# Shaping a nanobody against a DUF1330 protein

The starting design is a nanobody with this sequence: QVQLVESGGGLVQPGGSLRLSCAASGFTFDGEDVLGTGWFRQAPGQGLEAVAAIIEFINITYYADSVKGRFTISRDNSKNTLYLQMNSLRAEDTAVYYCAAGVGSRGRFGTGASYWGQGTLVTVSS

Its target is a DUF1330 domain-containing protein from Sphingomonadaceae: MATYMIFIREGEIVDHEAMEAYRSGNRGAGASASAMTPLVVYGDLETLEGDAADGVVVLQFPDRDSARAWYYSPDYQERAKLRQKAAPYRCLMVEGL

Structure prediction before any mutation:
Amino acid sequence: MATYMIFIREGEIVDHEAMEAYRSGNRGAGASASAMTPLVVYGDLETLEGDAADGVVVLQFPDRDSARAWYYSPDYQERAKLRQKAAPYRCLMVEGL
Amino acid sequence: QVQLVESGGGLVQPGGSLRLSCAASGFTFDGEDVLGTGWFRQAPGQGLEAVAAIIEFINITYYADSVKGRFTISRDNSKNTLYLQMNSLRAEDTAVYYCAAGVGSRGRFGTGASYWGQGTLVTVSS
Repeated sequence: MATYMIFIREGEIVDHEAMEAYRSGNRGAGASASAMTPLVVYGDLETLEGDAADGVVVLQFPDRDSARAWYYSPDYQERAKLRQKAAPYRCLMVEGL
Repeated sequence: QVQLVESGGGLVQPGGSLRLSCAASGFTFDGEDVLGTGWFRQAPGQGLEAVAAIIEFINITYYADSVKGRFTISRDNSKNTLYLQMNSLRAEDTAVYYCAAGVGSRGRFGTGASYWGQGTLVTVSS
């Protein structure tokens, strides 16, 4: 089953230096990132119900195991601390049909 | 003021090659607030399609399935220019090609990208 990692930014970037460090650190995420297909990268959005979101990223993986391997990799987990410092995010892993 | 200016489009025979260029001003492609930069195309009577992109949030290069192995996105930071090398061109590649960028903390990328060039026409015809 395809598996989706959904990042929802729920506020402004409050630490631009951390955000840039996060983006720079991701430049070395070669082989594990190759299974990833970006479907949405801060696409235009409209909040129809509930609290507004500032941006959404959706990444598709071939299965749950590949999504978890990427997310929980030691390398990504260190970079994730920078993203979390940079802005308020929710991150969800969701299986597709 | 952000501006994107495409060039390099034209008429080419099937199997030929073209290199598109997108010169940027008002931001740098390697700058801190860049979310993504890339090429989109719109064929006559069709919607906008993402062709290739450099996605900074996860630092990957995206290619549409229809162009994988034929097209290469690259950039020259010293010239602040994004490129699309198009090889083995086919009739279905005929479209207006747009450079787009998502820049800024409130920036967007995708078909609703923050900034767009005016487009450059590529016609692949025998």

All structures and outcomes here are predicted, and no binding was measured. Residues are numbered sequentially along each chain, not by an antibody scheme.

The binder's CDR2 lays Ile55, Phe57, Ile58, Ile60 and Tyr62 across a largely nonpolar target surface that includes Tyr22, Met36, Pro38 and Val41. CDR1 meets target Glu20, Arg23 and Tyr42, while CDR3 reaches target Arg9, Tyr42 and Asp54.

## 1. Arg108→Ser

Problem: What does Arg108→Ser do in the binder's CDR3?

Solution: It comes out behind in the prediction. Arginine rests against target Asp44 and hydrogen-bonds to the backbone of target Asp54, whereas the serine variant cannot be placed reliably. Serine probably lacks the reach, and arginine stays.

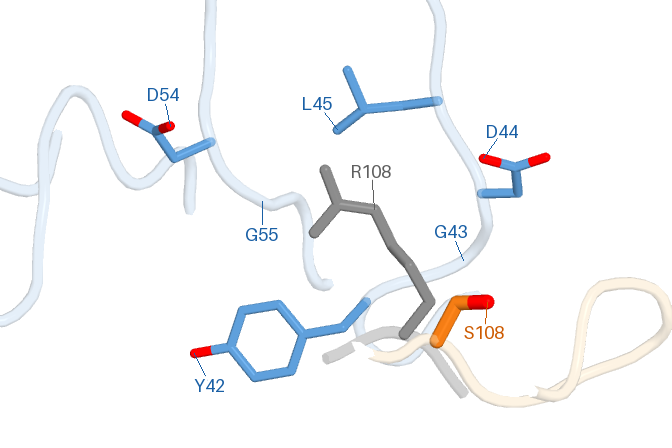
Arg108→Ser, with the old side chain gray, the new one orange, and target residues including Asp44 and Asp54 blue. Here and below, any dashes link polar atoms that lie close in one sampled model; the description keeps to bonds found in a majority of the models.

## 2. Asn59→Gly

Problem: How does Asn59→Gly fare in CDR2?

Solution: It is predicted to stabilize the complex and is carried forward. Asparagine lies against target Asn26 and Arg27 and hydrogen-bonds to their backbone, while glycine only grazes them. Lost contacts do not explain a gain, but glycine may let the loop turn with less strain.

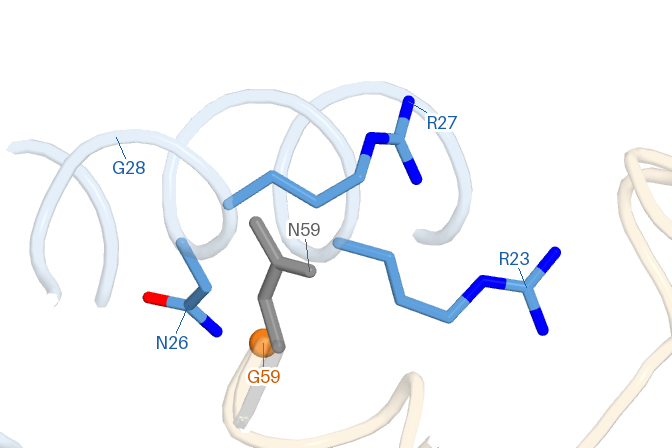
Asn59→Gly beside target Asn26 and Arg27.

## 3. Val34→Glu

Problem: What follows from Val34→Glu in CDR1?

Solution: The variant falls far behind the best design so far in the prediction. Valine makes a backbone hydrogen bond to target Arg23, but with glutamate no dependable pose emerges. A longer, charged side chain may disturb the loop that presents this backbone.

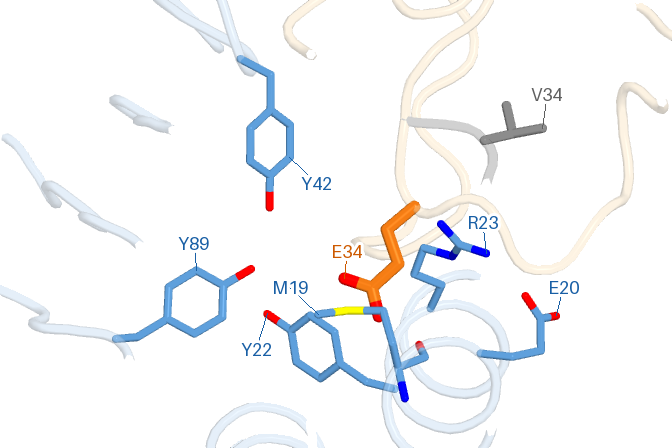
Val34→Glu laid onto the earlier design's pose, near target Glu20, Arg23 and Tyr42.

## 4. Leu35→Ile

Problem: What about Leu35→Ile, an exchange of isomers in CDR1?

Solution: This change is predicted to be helpful and is kept. Both residues sit against target Tyr42, but binder Phe57 now meets target Arg23 and Val41 and leaves Tyr89, and binder Ile58 also reaches Val41. Branching nearer the backbone may adjust how CDR2 settles.

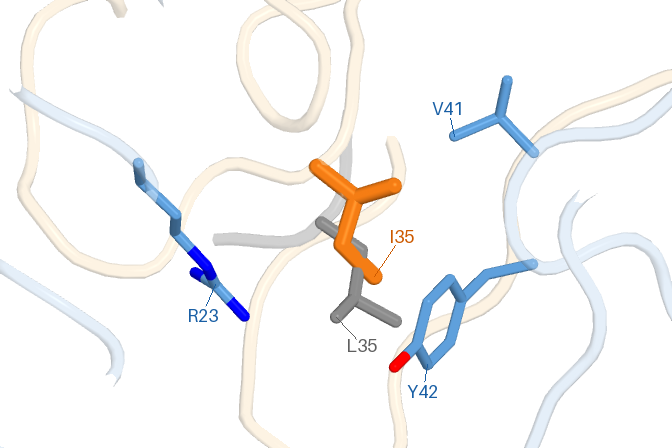
Leu35→Ile with target Arg23, Val41 and Tyr42.

## 5. Tyr62→Phe

Problem: What happens when Tyr62→Phe removes a hydroxyl from CDR2?

Solution: The change is predicted to be harmless, without clear benefit, so tyrosine stays. Either ring leans on target Pro38, which suggests that the hydroxyl adds little.

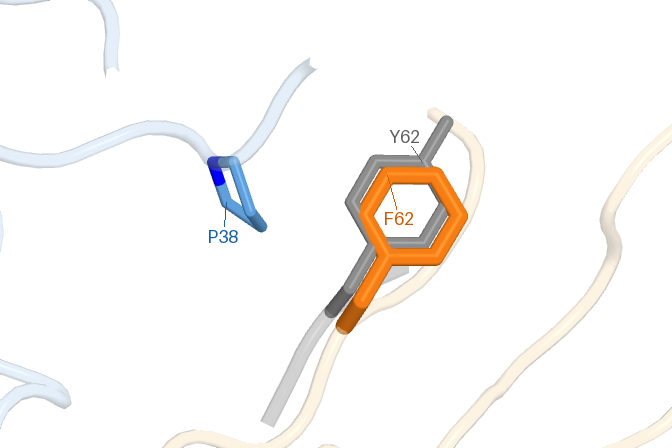
Tyr62→Phe beside target Pro38.

## 6. Gly59→Asn

Problem: With binder Ile35 in place, what does Gly59→Asn do in CDR2?

Solution: It is predicted to destabilize the complex greatly. Asparagine regains its hydrogen bonds to the backbone of target Asn26 and Arg27, where glycine only brushes the helix. As in round 2, accommodating this side chain seems to cost more than its bonds repay.

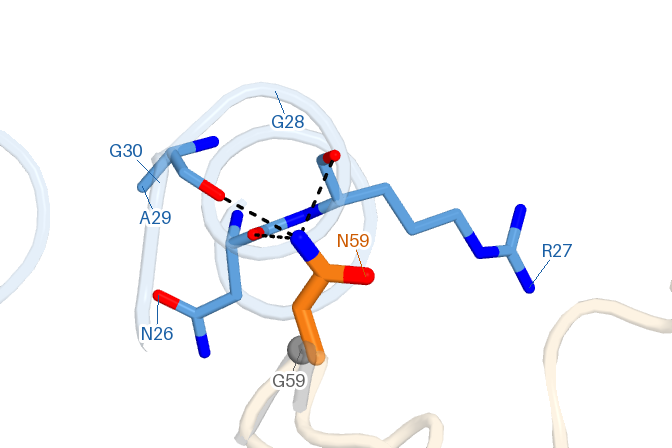
Gly59→Asn near target Asn26, Arg27 and Gly30.

## 7. Asp33→Glu

Problem: How does lengthening a CDR1 acid, Asp33→Glu, turn out?

Solution: It comes out ahead in the prediction and joins the best design so far. Aspartate scarcely meets target Arg23, whereas glutamate makes a backbone hydrogen bond to target Glu20. Binder Glu32 and Phe57 lose their contacts with Arg23. Since the charge is unchanged, the gain may come from repositioning the loop.

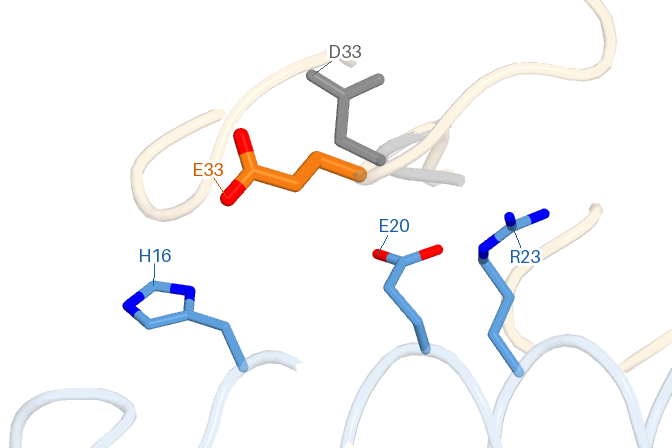
Asp33→Glu with target His16, Glu20 and Arg23.

## 8. Glu56→His

Problem: What is the effect of Glu56→His in CDR2?

Solution: It is predicted to be very harmful. Glutamate forms salt bridges with target Arg23 and Arg27, which histidine hardly contacts. These arginines, about a helical turn apart, appear to call for a negative partner.

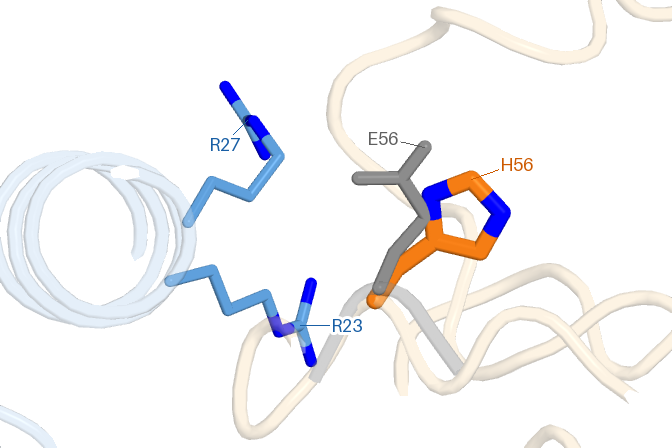
Glu56→His beside target Arg23 and Arg27.

## 9. Phe109→Pro

Problem: How does the design respond to Phe109→Pro in CDR3?

Solution: The prediction puts it far behind. Phenylalanine shares a backbone-to-backbone hydrogen bond with target Tyr42. With proline that bond is lost, the binder shifts, and the residue only skims target Glu12 and Asp54. Proline's constrained backbone and missing amide hydrogen may contribute, as may the loss of the aromatic ring.

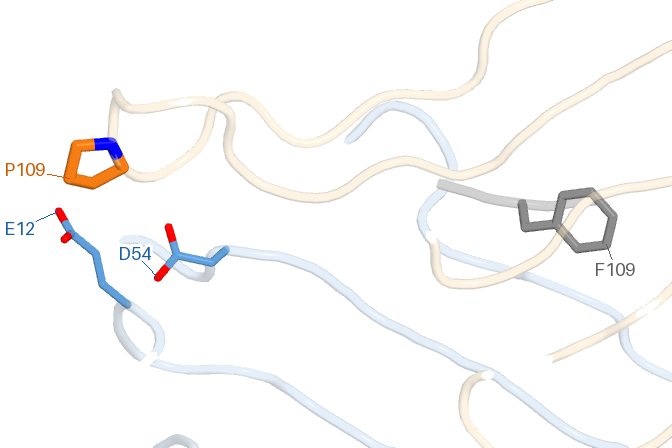
Phe109→Pro near target Glu12 and Asp54, with the old binder laid onto the new pose.

## 10. Ile35→Asn

Problem: What does a polar side chain, Ile35→Asn, bring to CDR1?

Solution: Strong destabilization is predicted. Asparagine keeps the contact with target Tyr42 and adds a hydrogen bond to target Arg23. However, binder Phe57 leaves target Met19 and Val41, and binder Ile58 leaves target Pro38. The new bond apparently cannot offset the rearranged nonpolar packing.

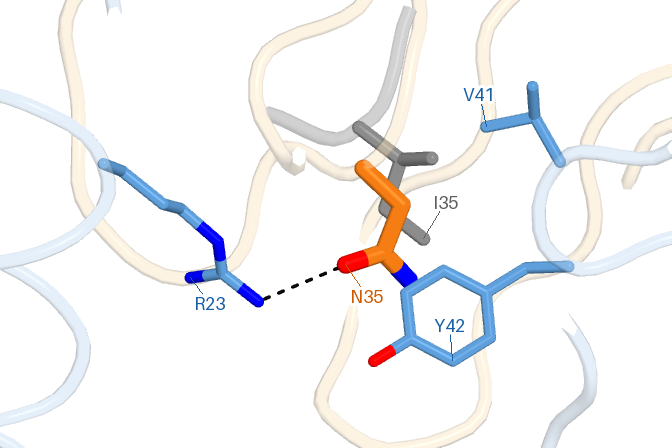
Ile35→Asn with target Arg23, Val41 and Tyr42.

## 11. Phe109→Met

Problem: How does Phe109→Met, a flexible chain for a ring, fare in CDR3?

Solution: It comes out far behind in the prediction. The backbone bond to target Tyr42 disappears, and methionine finds no lasting contact. Because methionine has an ordinary backbone, the ring itself may be what positions the loop.

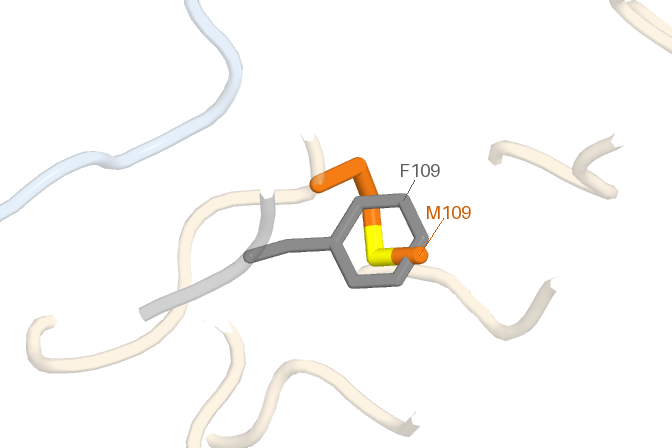
Phe109→Met with the old binder laid onto the new pose and no target residue close enough to draw.

## 12. Ser105→Trp

Problem: What comes of Ser105→Trp in CDR3?

Solution: The change is predicted to be highly harmful. Serine's backbone hydrogen bond to target Arg9 gives way to tryptophan lying against target Ile13. The binder moves and its Ile58 loses target Pro38, suggesting that the large ring fits only at the expense of other contacts.

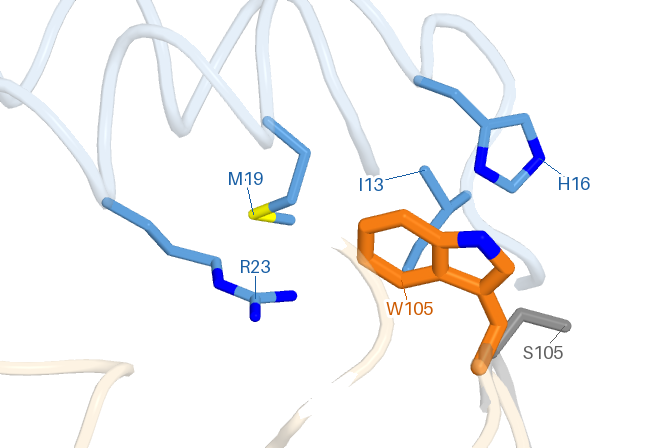
Ser105→Trp near target Ile13, His16 and Met19.

## 13. Ile55→Tyr

Problem: Where does Ile55→Tyr in CDR2 leave the design?

Solution: It trails far behind in the prediction. Isoleucine nestles against target Pro38 and Val41, while the tyrosine variant has no trustworthy placement. This nonpolar spot may be too tight for the ring.

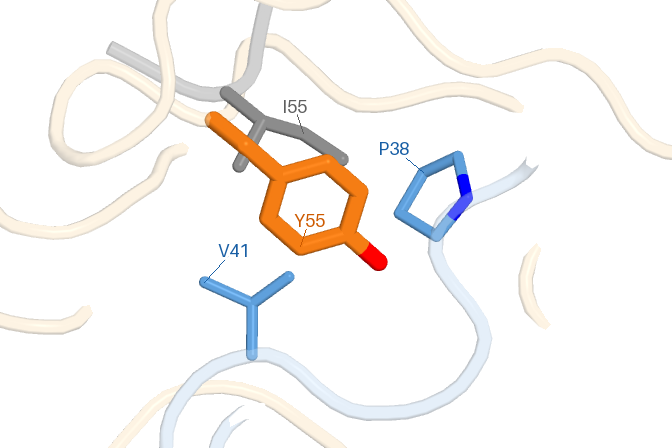
Ile55→Tyr beside target Pro38 and Val41.

## 14. Ser105→Val

Problem: What does Ser105→Val do in CDR3?

Solution: It is predicted to destabilize the complex severely. The bond to target Arg9 is lost, valine only grazes target His16, and binder Arg108 leaves target Gly43 and Leu45. Together with round 12, this suggests that the position needs something small and polar.

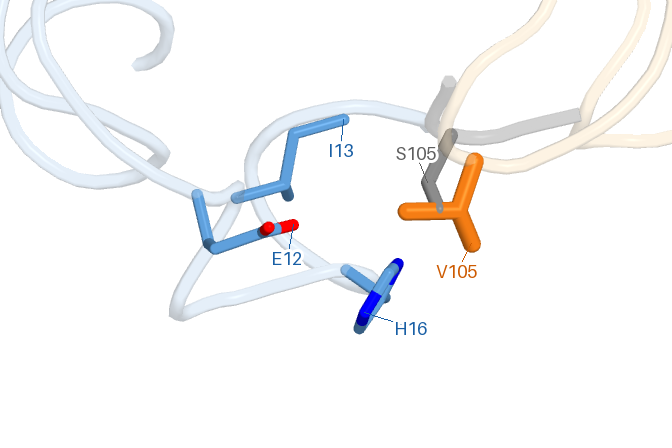
Ser105→Val with target Glu12, Ile13 and His16.

## 15. Phe109→Ile

Problem: What about a branched side chain in CDR3, Phe109→Ile?

Solution: This is predicted to be very harmful. Phenylalanine supports the backbone pairing with target Tyr42, but isoleucine leaves the whole pose uncertain. Given proline and methionine as well, being nonpolar seems insufficient here.

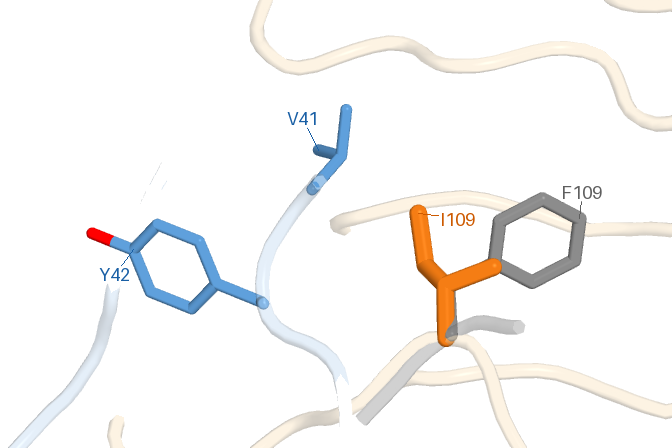
Phe109→Ile near target Val41 and Tyr42.

## 16. Arg108→Leu

Problem: How does Arg108→Leu play out in CDR3?

Solution: The variant lands far behind in the prediction. Arginine runs along target Gly43, Asp44 and Leu45 and bonds to the backbone of Asp54. Leucine merely brushes target Val41 in a shifted pose. Like serine, it lacks a long arm tipped with hydrogen-bond donors, which may explain both results.

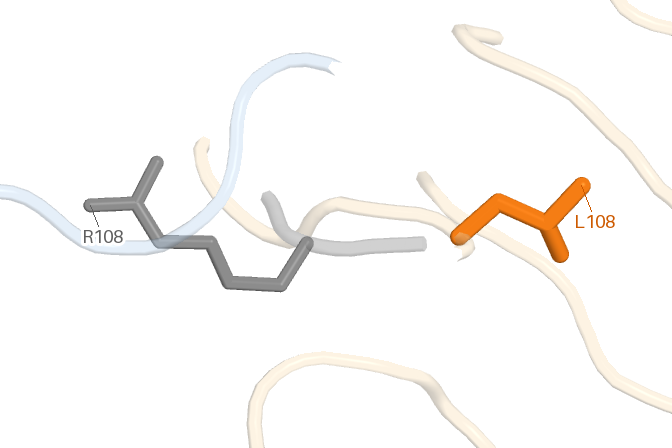
Arg108→Leu with the old binder laid onto the new pose and no target residue near enough to show.

## 17. Ile35→Leu

Problem: With binder Glu33 in place, what does Ile35→Leu do in CDR1?

Solution: A large loss of stability is predicted. Both isomers touch target Tyr42, but with leucine, binder Glu33 loses its bond to target Glu20 and binder Phe57 leaves target Met19 and Val41. As in round 4, shape here seems to act through other binder residues.

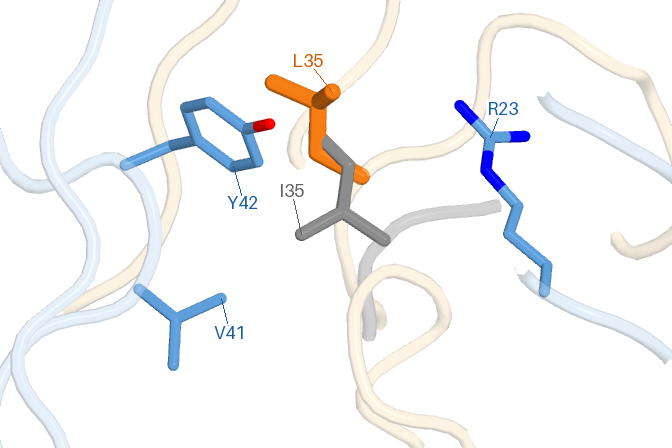
Ile35→Leu with target Arg23, Val41 and Tyr42.

## What this target wants

The best design overall carries Asp33→Glu, Leu35→Ile and Asn59→Gly, and comes out far ahead of the start in the prediction, with a confidently modelled interface.

Its sequence is: QVQLVESGGGLVQPGGSLRLSCAASGFTFDGEEVIGTGWFRQAPGQGLEAVAAIIEFIGITYYADSVKGRFTISRDNSKNTLYLQMNSLRAEDTAVYYCAAGVGSRGRFGTGASYWGQGTLVTVSS

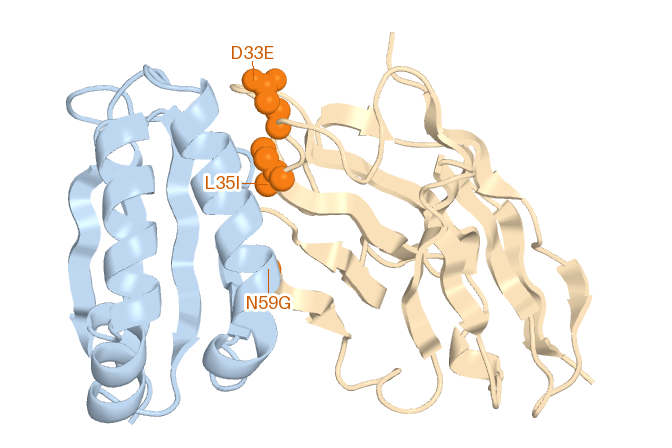
The final complex, with the target pale blue, the binder pale orange, and side chains that differ from the start as orange spheres.

In the binder's CDR2, the predictions favor a nonpolar face over target Pro38 and Val41, with isoleucine at 55 and either tyrosine or phenylalanine at 62. Binder Phe57, Ile58 and Ile60 complete that face, though no round tests them. Binder Glu56 suits target Arg23 and Arg27, and glycine is preferred at binder position 59.

In CDR1, they favor Glu33 near target Glu20 and the nonpolar, β-branched Ile35 against target Tyr42. In CDR3, they favor small Ser105 by target Arg9, long Arg108 reaching target Asp54, and aromatic Phe109 pairing its backbone with target Tyr42.

The predictions argue against added bulk at binder positions 55 and 105, glutamate at 34, loss of the acid at 56, shorter side chains at 108 and loss of the aromatic ring at 109. They also disfavor asparagine at 35 and 59, where extra hydrogen bonds come with a poorer modelled complex.